Client: A tryptophan sits on a strand of my target, near a helix bearing two phenylalanines. The target is a DUF7793 domain-containing protein from Aquaticitalea lipolytica, and my binder is a nanobody, numbered sequentially.

Target: MFFGIAIDFPFVTENVMTKQIQLDRVKFWRDNGVLFCKVQNSDNGQVIKKDNINDYIKAITTLSNGEYYPLLIDFRDVDNKDTISQVRLLANNTELKSVILSKSFVVNSAFMQFMLVVLHGIYDPIIPNKVFKNFESAFQYSVEINQIFNAHS

Starting nanobody: QVQLVETGGGLVQTGGSLRLSCKASGRTSSIDIMGWFRQAPGKERDFVAKIDIGFRRTTYADSVKGRFTISRDNASNMVYLLMNNLKPEDTAVYYCAALEYFLYNAVSVEEYDYWGQGTQVTVSS

Predicted complex (target, then binder):
């Protein structure tokens, strides 16, 4: 049983779905069987904070509408100095992994990819945490995950 | 905020060529898609072409495939639409558009966040 479903749909009950949810400097949407999370840079450093993750989970469950999708988290616009801690917060959050099929992080550089994968150890044996330097590769992987788990369901 | 300015429109004879330019300025680092739409007299604004910046993919409306080419200058915030073999039915106001997040099939007017003021292209017989 999962939490975070307190947000009601609009009173229109037909197949009108929420297309996107903006939470401060974080945007969520679903497209082509993939959940996206785009993180904008902030002058005050960290945008992703532990206290806000429950709101992010609510956004994800609203967009998922009773299904489970891979999550692609785009950090390409975030300064390198702020990226590692924010990725680790999301990668290590146990409640988040209960509502998604995978986490794919997109970063700006091979150095950042190396730092996250090798030195900070964000591996998760149950729900994959992967780091990509290339947005297309992250998207292709996410589409494949969706096809494996949701095709012909 | 993002501002888009189109240039390069004009009058051209059937079979001719034009190159439209779109300069993006302001907070452009967050743009994931840039595209061109057009509005012919008495018609709705329709998709022409788009380029996915992070995905390195171009998409064209069927009516312009093989004649129009969208491209981006990696060194600047310029996007171009090269229009070859122009026909009278290509006559329209051409609009540059931008989207700040990725959608795989962003071909609808309602999906785009930012718009230029448009540039007129007129193709004479």
């Amino acid at each position: 049983m999962f939490f975070g479903i307190a947000i009601d749909f609009p009173f229109v009950t037909e197949n009108v779905m929420t297309k996107q949810i903006q939470l401060d400097r974080v945007k969520f949407w679903r497209d082509n069987g993939v959940l996206f999370c785009k993180v904008q840079n902030s002058d005050n450093g960290q945008v992703i904070k532990k206290d806000n993750i429950n709101d992010y989970i609510k956004a994800i469950t609203t967009l998922s509408n009773g299904e489970y999708y891979p999550l692609l988290i785009d950090f390409r616009d975030v300064d390198n100095k702020d990226t590692i801690s924010q990725v680790r917060l999301l990668a290590n959050n146990t409640e988040l992994k209960s509502v998604i099929l995978s986490k794919s992080f997109v970063v700006n550089s091979a150095f950042m990819q190396f730092m996250l994968v090798v030195l900070h150890g964000i591996y998760d044996p149950i729900i994959p945490n992967k780091v990509f330097k290339n947005f297309e590769s992250a998207f292709q992987y996410s589409v494949e995950i969706n096809q494996i788990f949701n095709a012909h369901s | 905020q993002v501002q888009l300015v189109e240039t390069g429109g004009g009058l051209v004879q059937t079979g001719g060529s034009l190159r439209l330019s779109c300069k993006a300025s302001g907070r452009t680092s967050s743009i994931d898609i840039m595209g061109w739409f057009r509005q012919a007299p008495g018609k709705e604004r329709d998709f022409v072409a788009k380029i996915d910046i992070g995905f390195r993919r171009t998409t064209y409306a069927d009516s312009v495939k093989g004649r129009f080419t969208i491209s981006r200058d990696n060194a600047s915030n310029m996007v171009y639409l090269l229009m070859n073999n122009l026909k009278p039915e290509d006559t329209a106001v051409y609009y540059c558009a931008a989207l700040e997040y990725f959608l795989y099939n962003a071909v609808s007017v309602e999906e785009y966040d930012y718009w230029g003021q448009g540039t007129q292209v007129t193709v004479s017989s």

Consultant: The structures, and whether each change strengthens or weakens binding, come from computation without experimental confirmation.

Client: The first trial changes the binder's tyrosine 104 to arginine, in CDR3. The tyrosine lies against target Phe139, and its backbone hydrogen-bonds to target Asp31.

Consultant: That is computed to be strongly unfavorable, with no reliable binding pose. A flexible, charged side chain probably covers Phe139 less well than a ring.

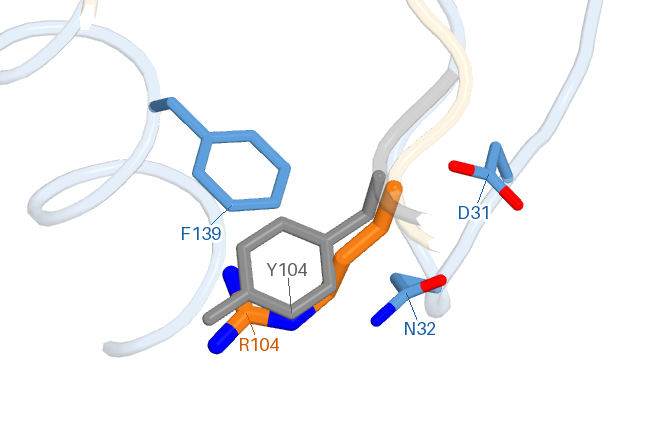
Tyrosine 104 to arginine near target Asp31 and Phe139, with the old side chain gray, the new orange and target residues blue. Only one of the repeated predictions is pictured each time, with dashes for its possible hydrogen bonds; the text counts only contacts that most of the models share.

Client: What about phenylalanine 102 to methionine, also in CDR3? It nestles among target Phe36, Phe135 and Phe139, with a backbone hydrogen bond to Trp29.

Consultant: Much weaker binding is predicted, and the nanobody's placement becomes uncertain. This design may depend on the ring's fit in that aromatic cluster.

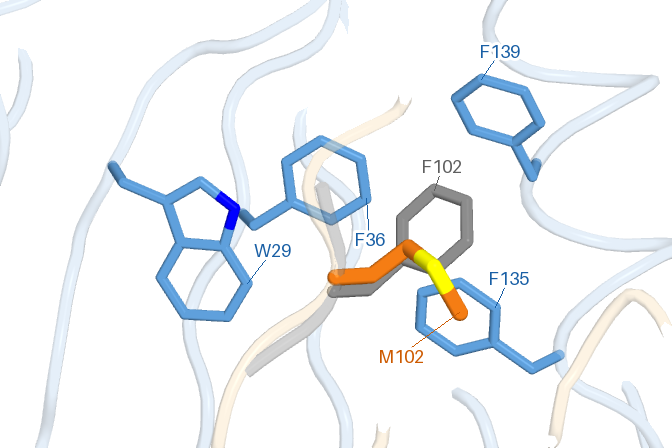
Phenylalanine 102 to methionine among target Trp29, Phe36, Phe135 and Phe139.

Client: Suppose serine 29 to lysine accompanies phenylalanine 102 to isoleucine? The binder's Ser29, in CDR1, only grazes target Asp77.

Consultant: The pair is expected to hurt badly. No convincing complex emerges, and this trial alone cannot apportion blame.

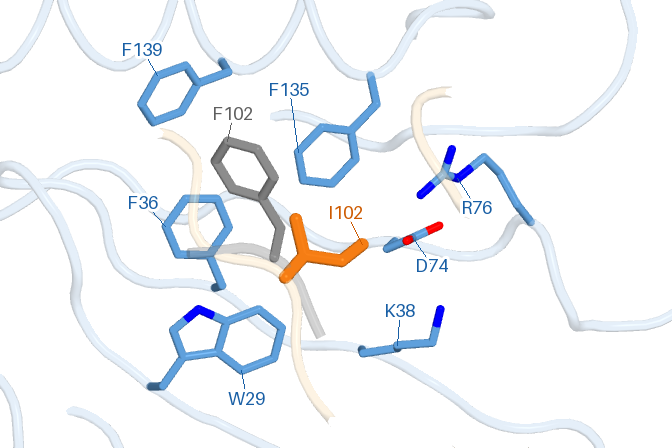
Phenylalanine 102 to isoleucine near target Trp29, Phe36, Phe135 and Phe139.

Client: And phenylalanine 102 to isoleucine alone, against those same three phenylalanines?

Consultant: It too is predicted to bind far more weakly, without a dependable pose, so this substitution suffices for the loss. Isoleucine branches near the backbone and probably cannot fill the flat ring's space.

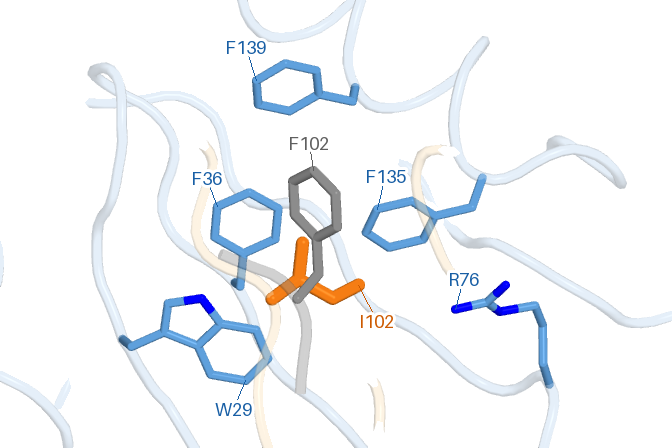
Phenylalanine 102 to isoleucine facing target Phe36, Phe135 and Phe139.

Client: How about phenylalanine 102 to leucine with tyrosine 104 to leucine? Both rings touch target Phe139.

Consultant: Together they are computed to be highly unfavorable, leaving the docking unresolved. Hydrophobicity without the right shape seems insufficient, though either substitution could be responsible.

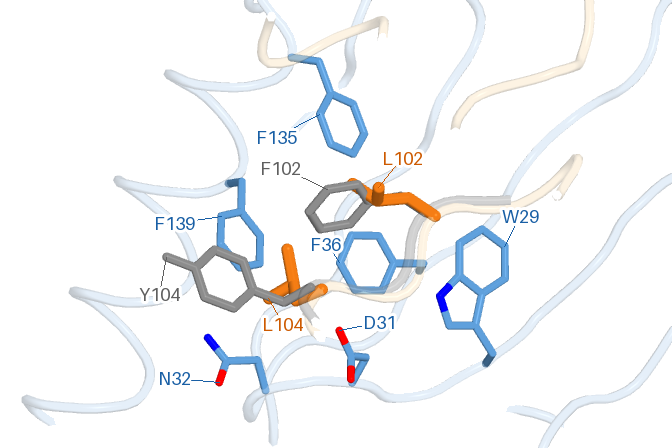
Phenylalanine 102 to leucine and tyrosine 104 to leucine, overlaid on the earlier pose near target Phe36, Phe135 and Phe139.

Client: In CDR1, what of aspartate 32 to tyrosine? The aspartate forms salt bridges with target Lys38 and Arg76, but lies near the like-charged Asp74.

Consultant: Predicted binding is about unchanged, so the starting design remains the running best. Tyrosine contacts target Trp29, Lys38 and Phe135 and hydrogen-bonds to Asp74. Those gains may be offset by losing the salt bridges, the backbone bonds from binder Ser30 and Glu100 to Lys38, and binder Tyr101's contact with Lys27.

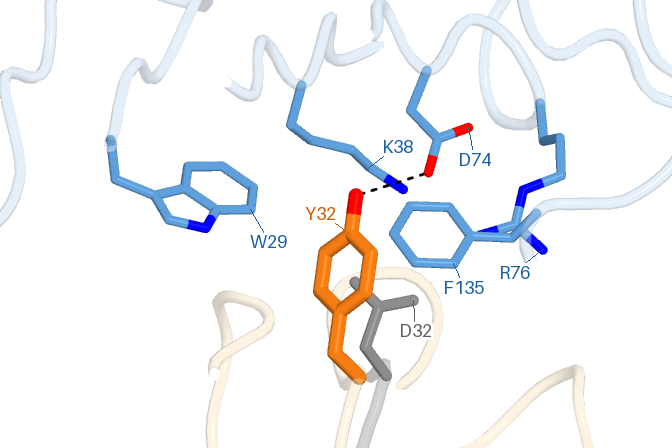
Aspartate 32 to tyrosine near target Trp29, Lys38, Asp74, Arg76 and Phe135.

Client: Next is leucine 103 to glutamine, in CDR3. The leucine rests on target Asp31.

Consultant: Expect it to hurt greatly, as no trustworthy pose is found. Despite its charged neighbor, this position may need a nonpolar surface.

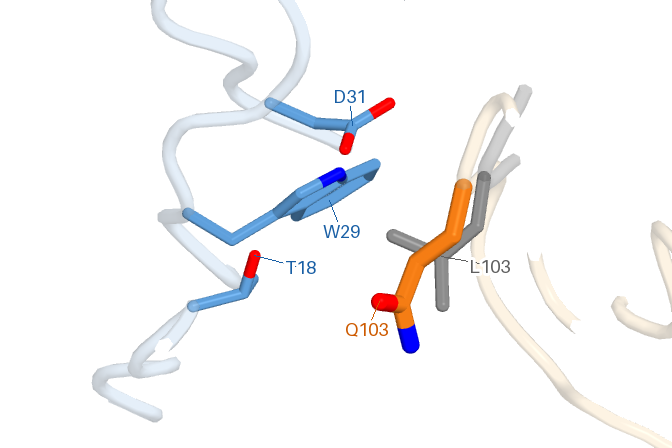
Leucine 103 to glutamine beside target Thr18, Trp29 and Asp31.

Client: What if arginine 27 to threonine joins phenylalanine 102 to isoleucine? The binder's Arg27, in CDR1, brushes target Gln40, while Phe102 occupies the aromatic cluster.

Consultant: This is predicted to bind much more weakly, with no settled placement. Isoleucine does that alone, so we learn only that threonine cannot rescue it.

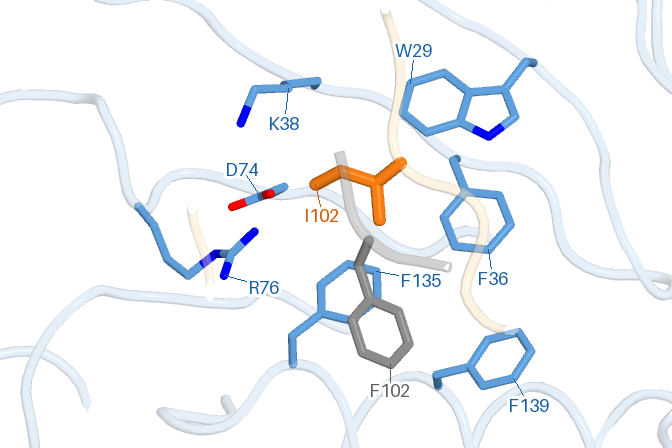
Phenylalanine 102 to isoleucine, with target Trp29, Phe36, Phe135 and Phe139 nearby.

Client: Consider glycine 54 to proline with tyrosine 101 to isoleucine. The glycine, in CDR2, skims target Arg76, Phe135 and Glu136. The tyrosine, in CDR3, contacts target Gln20, Lys27 and Trp29, hydrogen-bonding to Gln20.

Consultant: The pair is computed to be favorable and becomes the running best. Proline presses on Phe135 and may stiffen its loop. Isoleucine keeps the packing on Gln20 and Trp29 without the hydrogen bond, and binder Leu103 now reaches target Thr18. Neither substitution can be credited separately.

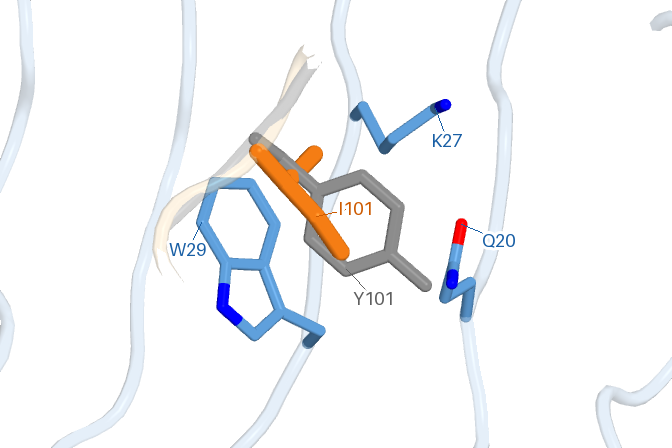
Tyrosine 101 to isoleucine near target Gln20, Lys27 and Trp29.

Client: From there, what about proline 54 to glycine plus tyrosine 104 to arginine? Proline touches target Phe135; tyrosine now contacts Asn32 and Phe139 and retains its backbone bond to Asp31.

Consultant: They are expected to hurt severely, and the pose becomes unreliable. Arginine's earlier result makes it the likelier cause, though removing proline may contribute.

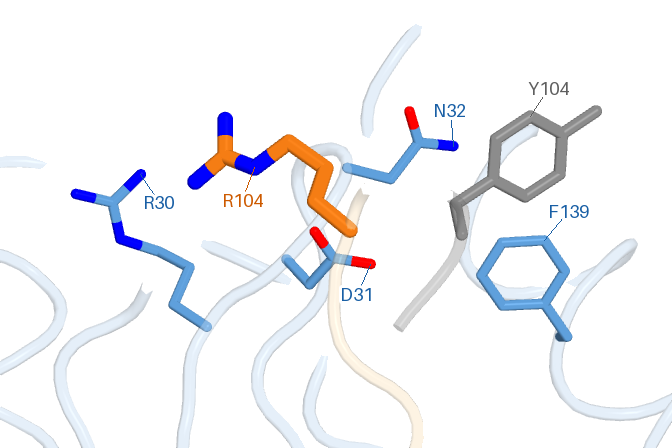
Tyrosine 104 to arginine, overlaid on the earlier pose near target Asp31, Asn32 and Phe139.

Client: And phenylalanine 102 to leucine alone? The ring still meets target Phe36, Phe135 and Phe139.

Consultant: Binding is predicted to be far weaker, with no credible complex. Like isoleucine, leucine may be too short and branched for this space.

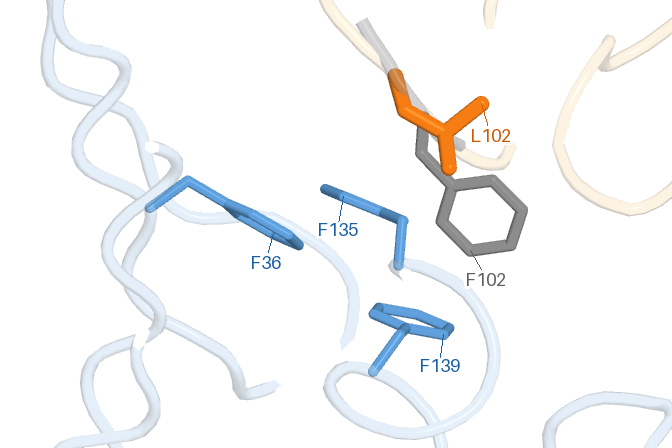
Phenylalanine 102 to leucine among target Phe36, Phe135 and Phe139.

Client: What about aspartate 32 to serine with proline 54 to threonine? The old residues bridge to target Lys38 and Arg76 and pack on Phe135, respectively.

Consultant: That is computed to be unfavorable. Threonine still touches Phe135, but serine has no lasting contact. The pose shifts, and binder Ser30 and Glu100 lose their backbone bonds to Lys38, although Glu100 gains a salt bridge with target Lys27. Losing aspartate's bridges without replacement may matter, but the substitutions are not separated.

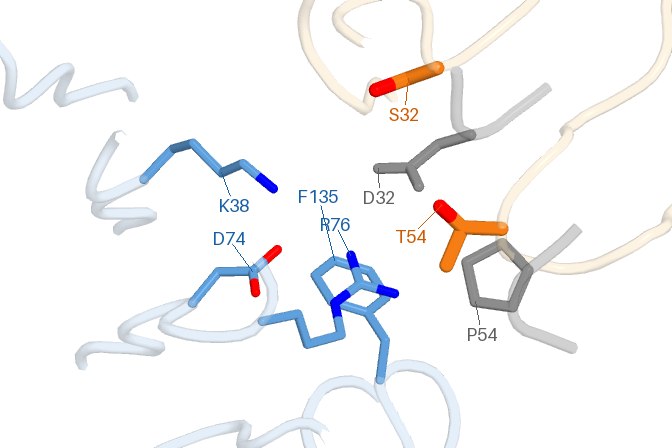
Aspartate 32 to serine and proline 54 to threonine near target Lys38, Asp74, Arg76 and Phe135.

Client: How does leucine 103 to serine fare? Leucine here touches target Thr18 and Asp31.

Consultant: It is expected to hurt considerably, leaving no clear pose. Both polar replacements fare poorly, suggesting that leucine's nonpolar packing matters.

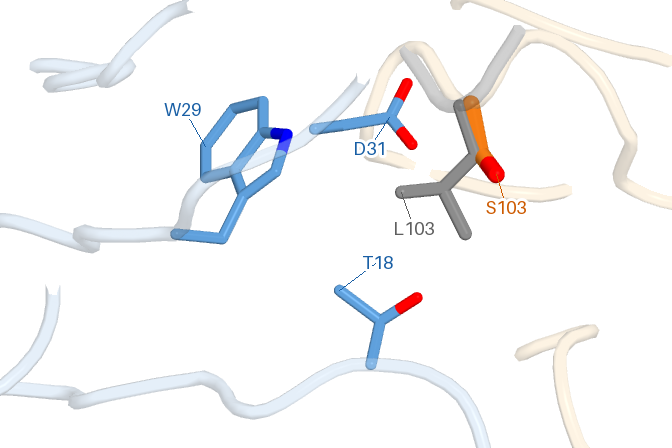
Leucine 103 to serine, overlaid on the earlier pose near target Thr18, Trp29 and Asp31.

Client: Now take phenylalanine 102 to methionine on the running best, where the ring keeps its three aromatic partners and backbone bond to target Trp29.

Consultant: This time the computed effect is roughly neutral, and phenylalanine stays. Methionine retains only the Phe135 contact, while binder Leu103 gains packing on Trp29. Pro54 and Ile101 may provide enough support to tolerate a flexible chain that the starting design cannot.

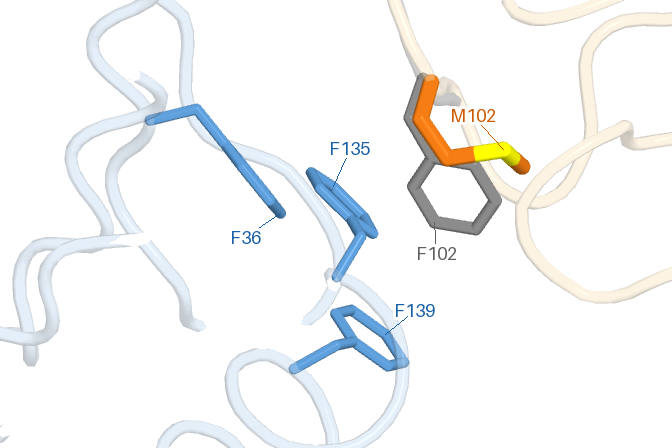
Phenylalanine 102 to methionine near target Phe36, Phe135 and Phe139.

Client: What about arginine 27 to phenylalanine? The binder's arginine now makes only glancing contact with target Asn41.

Consultant: This is predicted to bind more tightly, making it the running best. Phenylalanine has no persistent target contact, but binder Ser30 gains hydrogen bonds to target Lys38 and Asp77. The benefit may be indirect, through CDR1's shape.

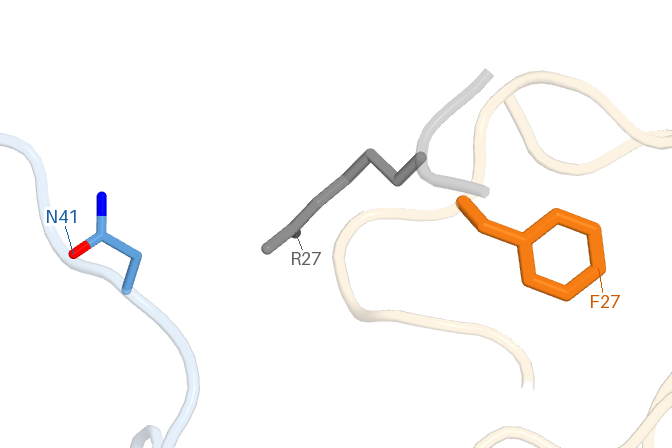
Arginine 27 to phenylalanine near target Asn41.

Client: And proline 54 to tryptophan, where proline leans on target Phe135?

Consultant: It is expected to hurt. Tryptophan touches both Arg76 and Phe135, so lost contacts do not explain it. Proline's compactness or backbone constraint may be worth more than extra surface.

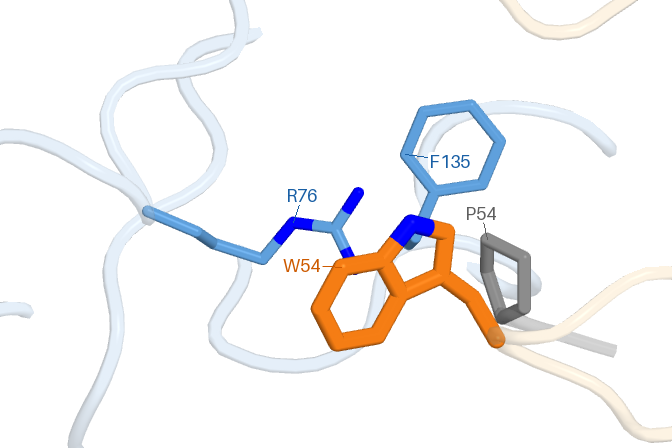
Proline 54 to tryptophan beside target Arg76 and Phe135.

Client: Suppose phenylalanine 102 to tyrosine comes with aspartate 113 to glutamate? Phenylalanine sits in the target's aromatic cluster, and the CDR3 aspartate scarcely reaches target Gln20.

Consultant: Little change in binding is predicted, and neither is kept. Tyrosine preserves the Trp29 bond and packing on Phe135 and Phe139, but loses Phe36. The longer glutamate hydrogen-bonds to Gln20 and forms a salt bridge with target Lys27. Gains and losses may cancel.

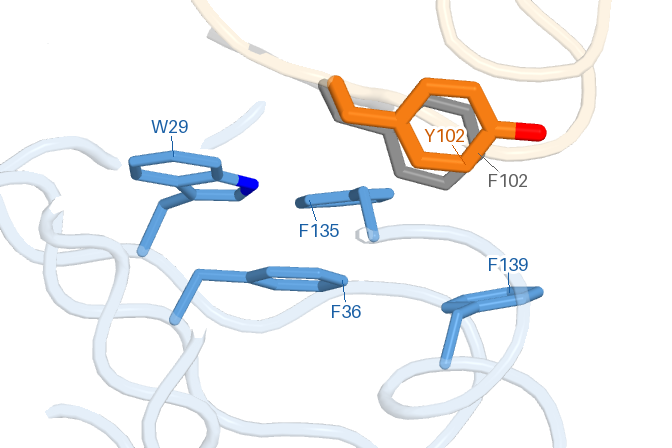
Phenylalanine 102 to tyrosine near target Trp29, Phe36, Phe135 and Phe139.

Client: What of phenylalanine 55 to leucine, in CDR2? Its ring lies along target Phe135, Glu136 and Phe139.

Consultant: That is computed to be favorable and becomes the running best. Leucine touches the same three residues, so the contacts do not explain the gain. A smaller side chain may fit the helix more comfortably.

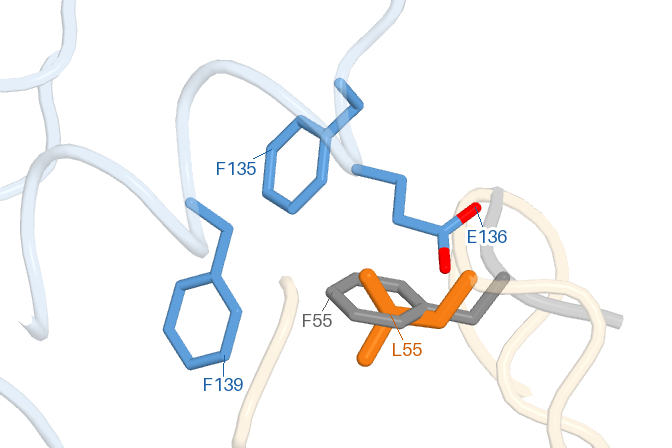
Phenylalanine 55 to leucine against target Phe135, Glu136 and Phe139.

Client: Which design is best overall?

Consultant: The one combining arginine 27 to phenylalanine, glycine 54 to proline, phenylalanine 55 to leucine and tyrosine 101 to isoleucine. It is predicted to bind far more tightly than the start, with a confidently modelled interface.

Final nanobody: QVQLVETGGGLVQTGGSLRLSCKASGFTSSIDIMGWFRQAPGKERDFVAKIDIPLRRTTYADSVKGRFTISRDNASNMVYLLMNNLKPEDTAVYYCAALEIFLYNAVSVEEYDYWGQGTQVTVSS

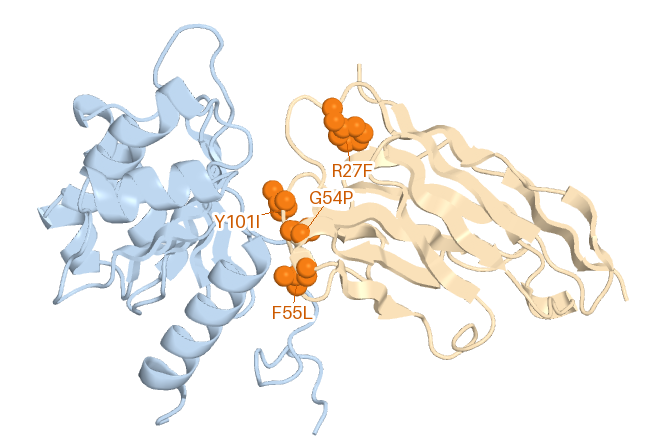
The final complex, with the target pale blue, the binder pale orange and side chains that differ from the start as orange spheres.

Client: So what does this target want?

Consultant: The predictions favor covering its aromatic patch with binder Phe102 and Tyr104, whose backbones bond to target Trp29 and Asp31. Compact nonpolar residues suit the surroundings: binder Pro54 and Leu55 on the helix, Ile101 on target Trp29, and Leu103 on target Thr18 and Asp31. At the polar edge, binder Asp32 pairs with target Lys38 and Arg76, though tyrosine does about as well. Binder Ser30 and Glu100 add hydrogen bonds to Lys38, with Phe27 perhaps shaping CDR1.

In the binder, the predictions argue against leucine or isoleucine at 102, polar residues at 103, arginine at 104 and tryptophan at 54. Methionine at 102 is tolerated only in an already improved design.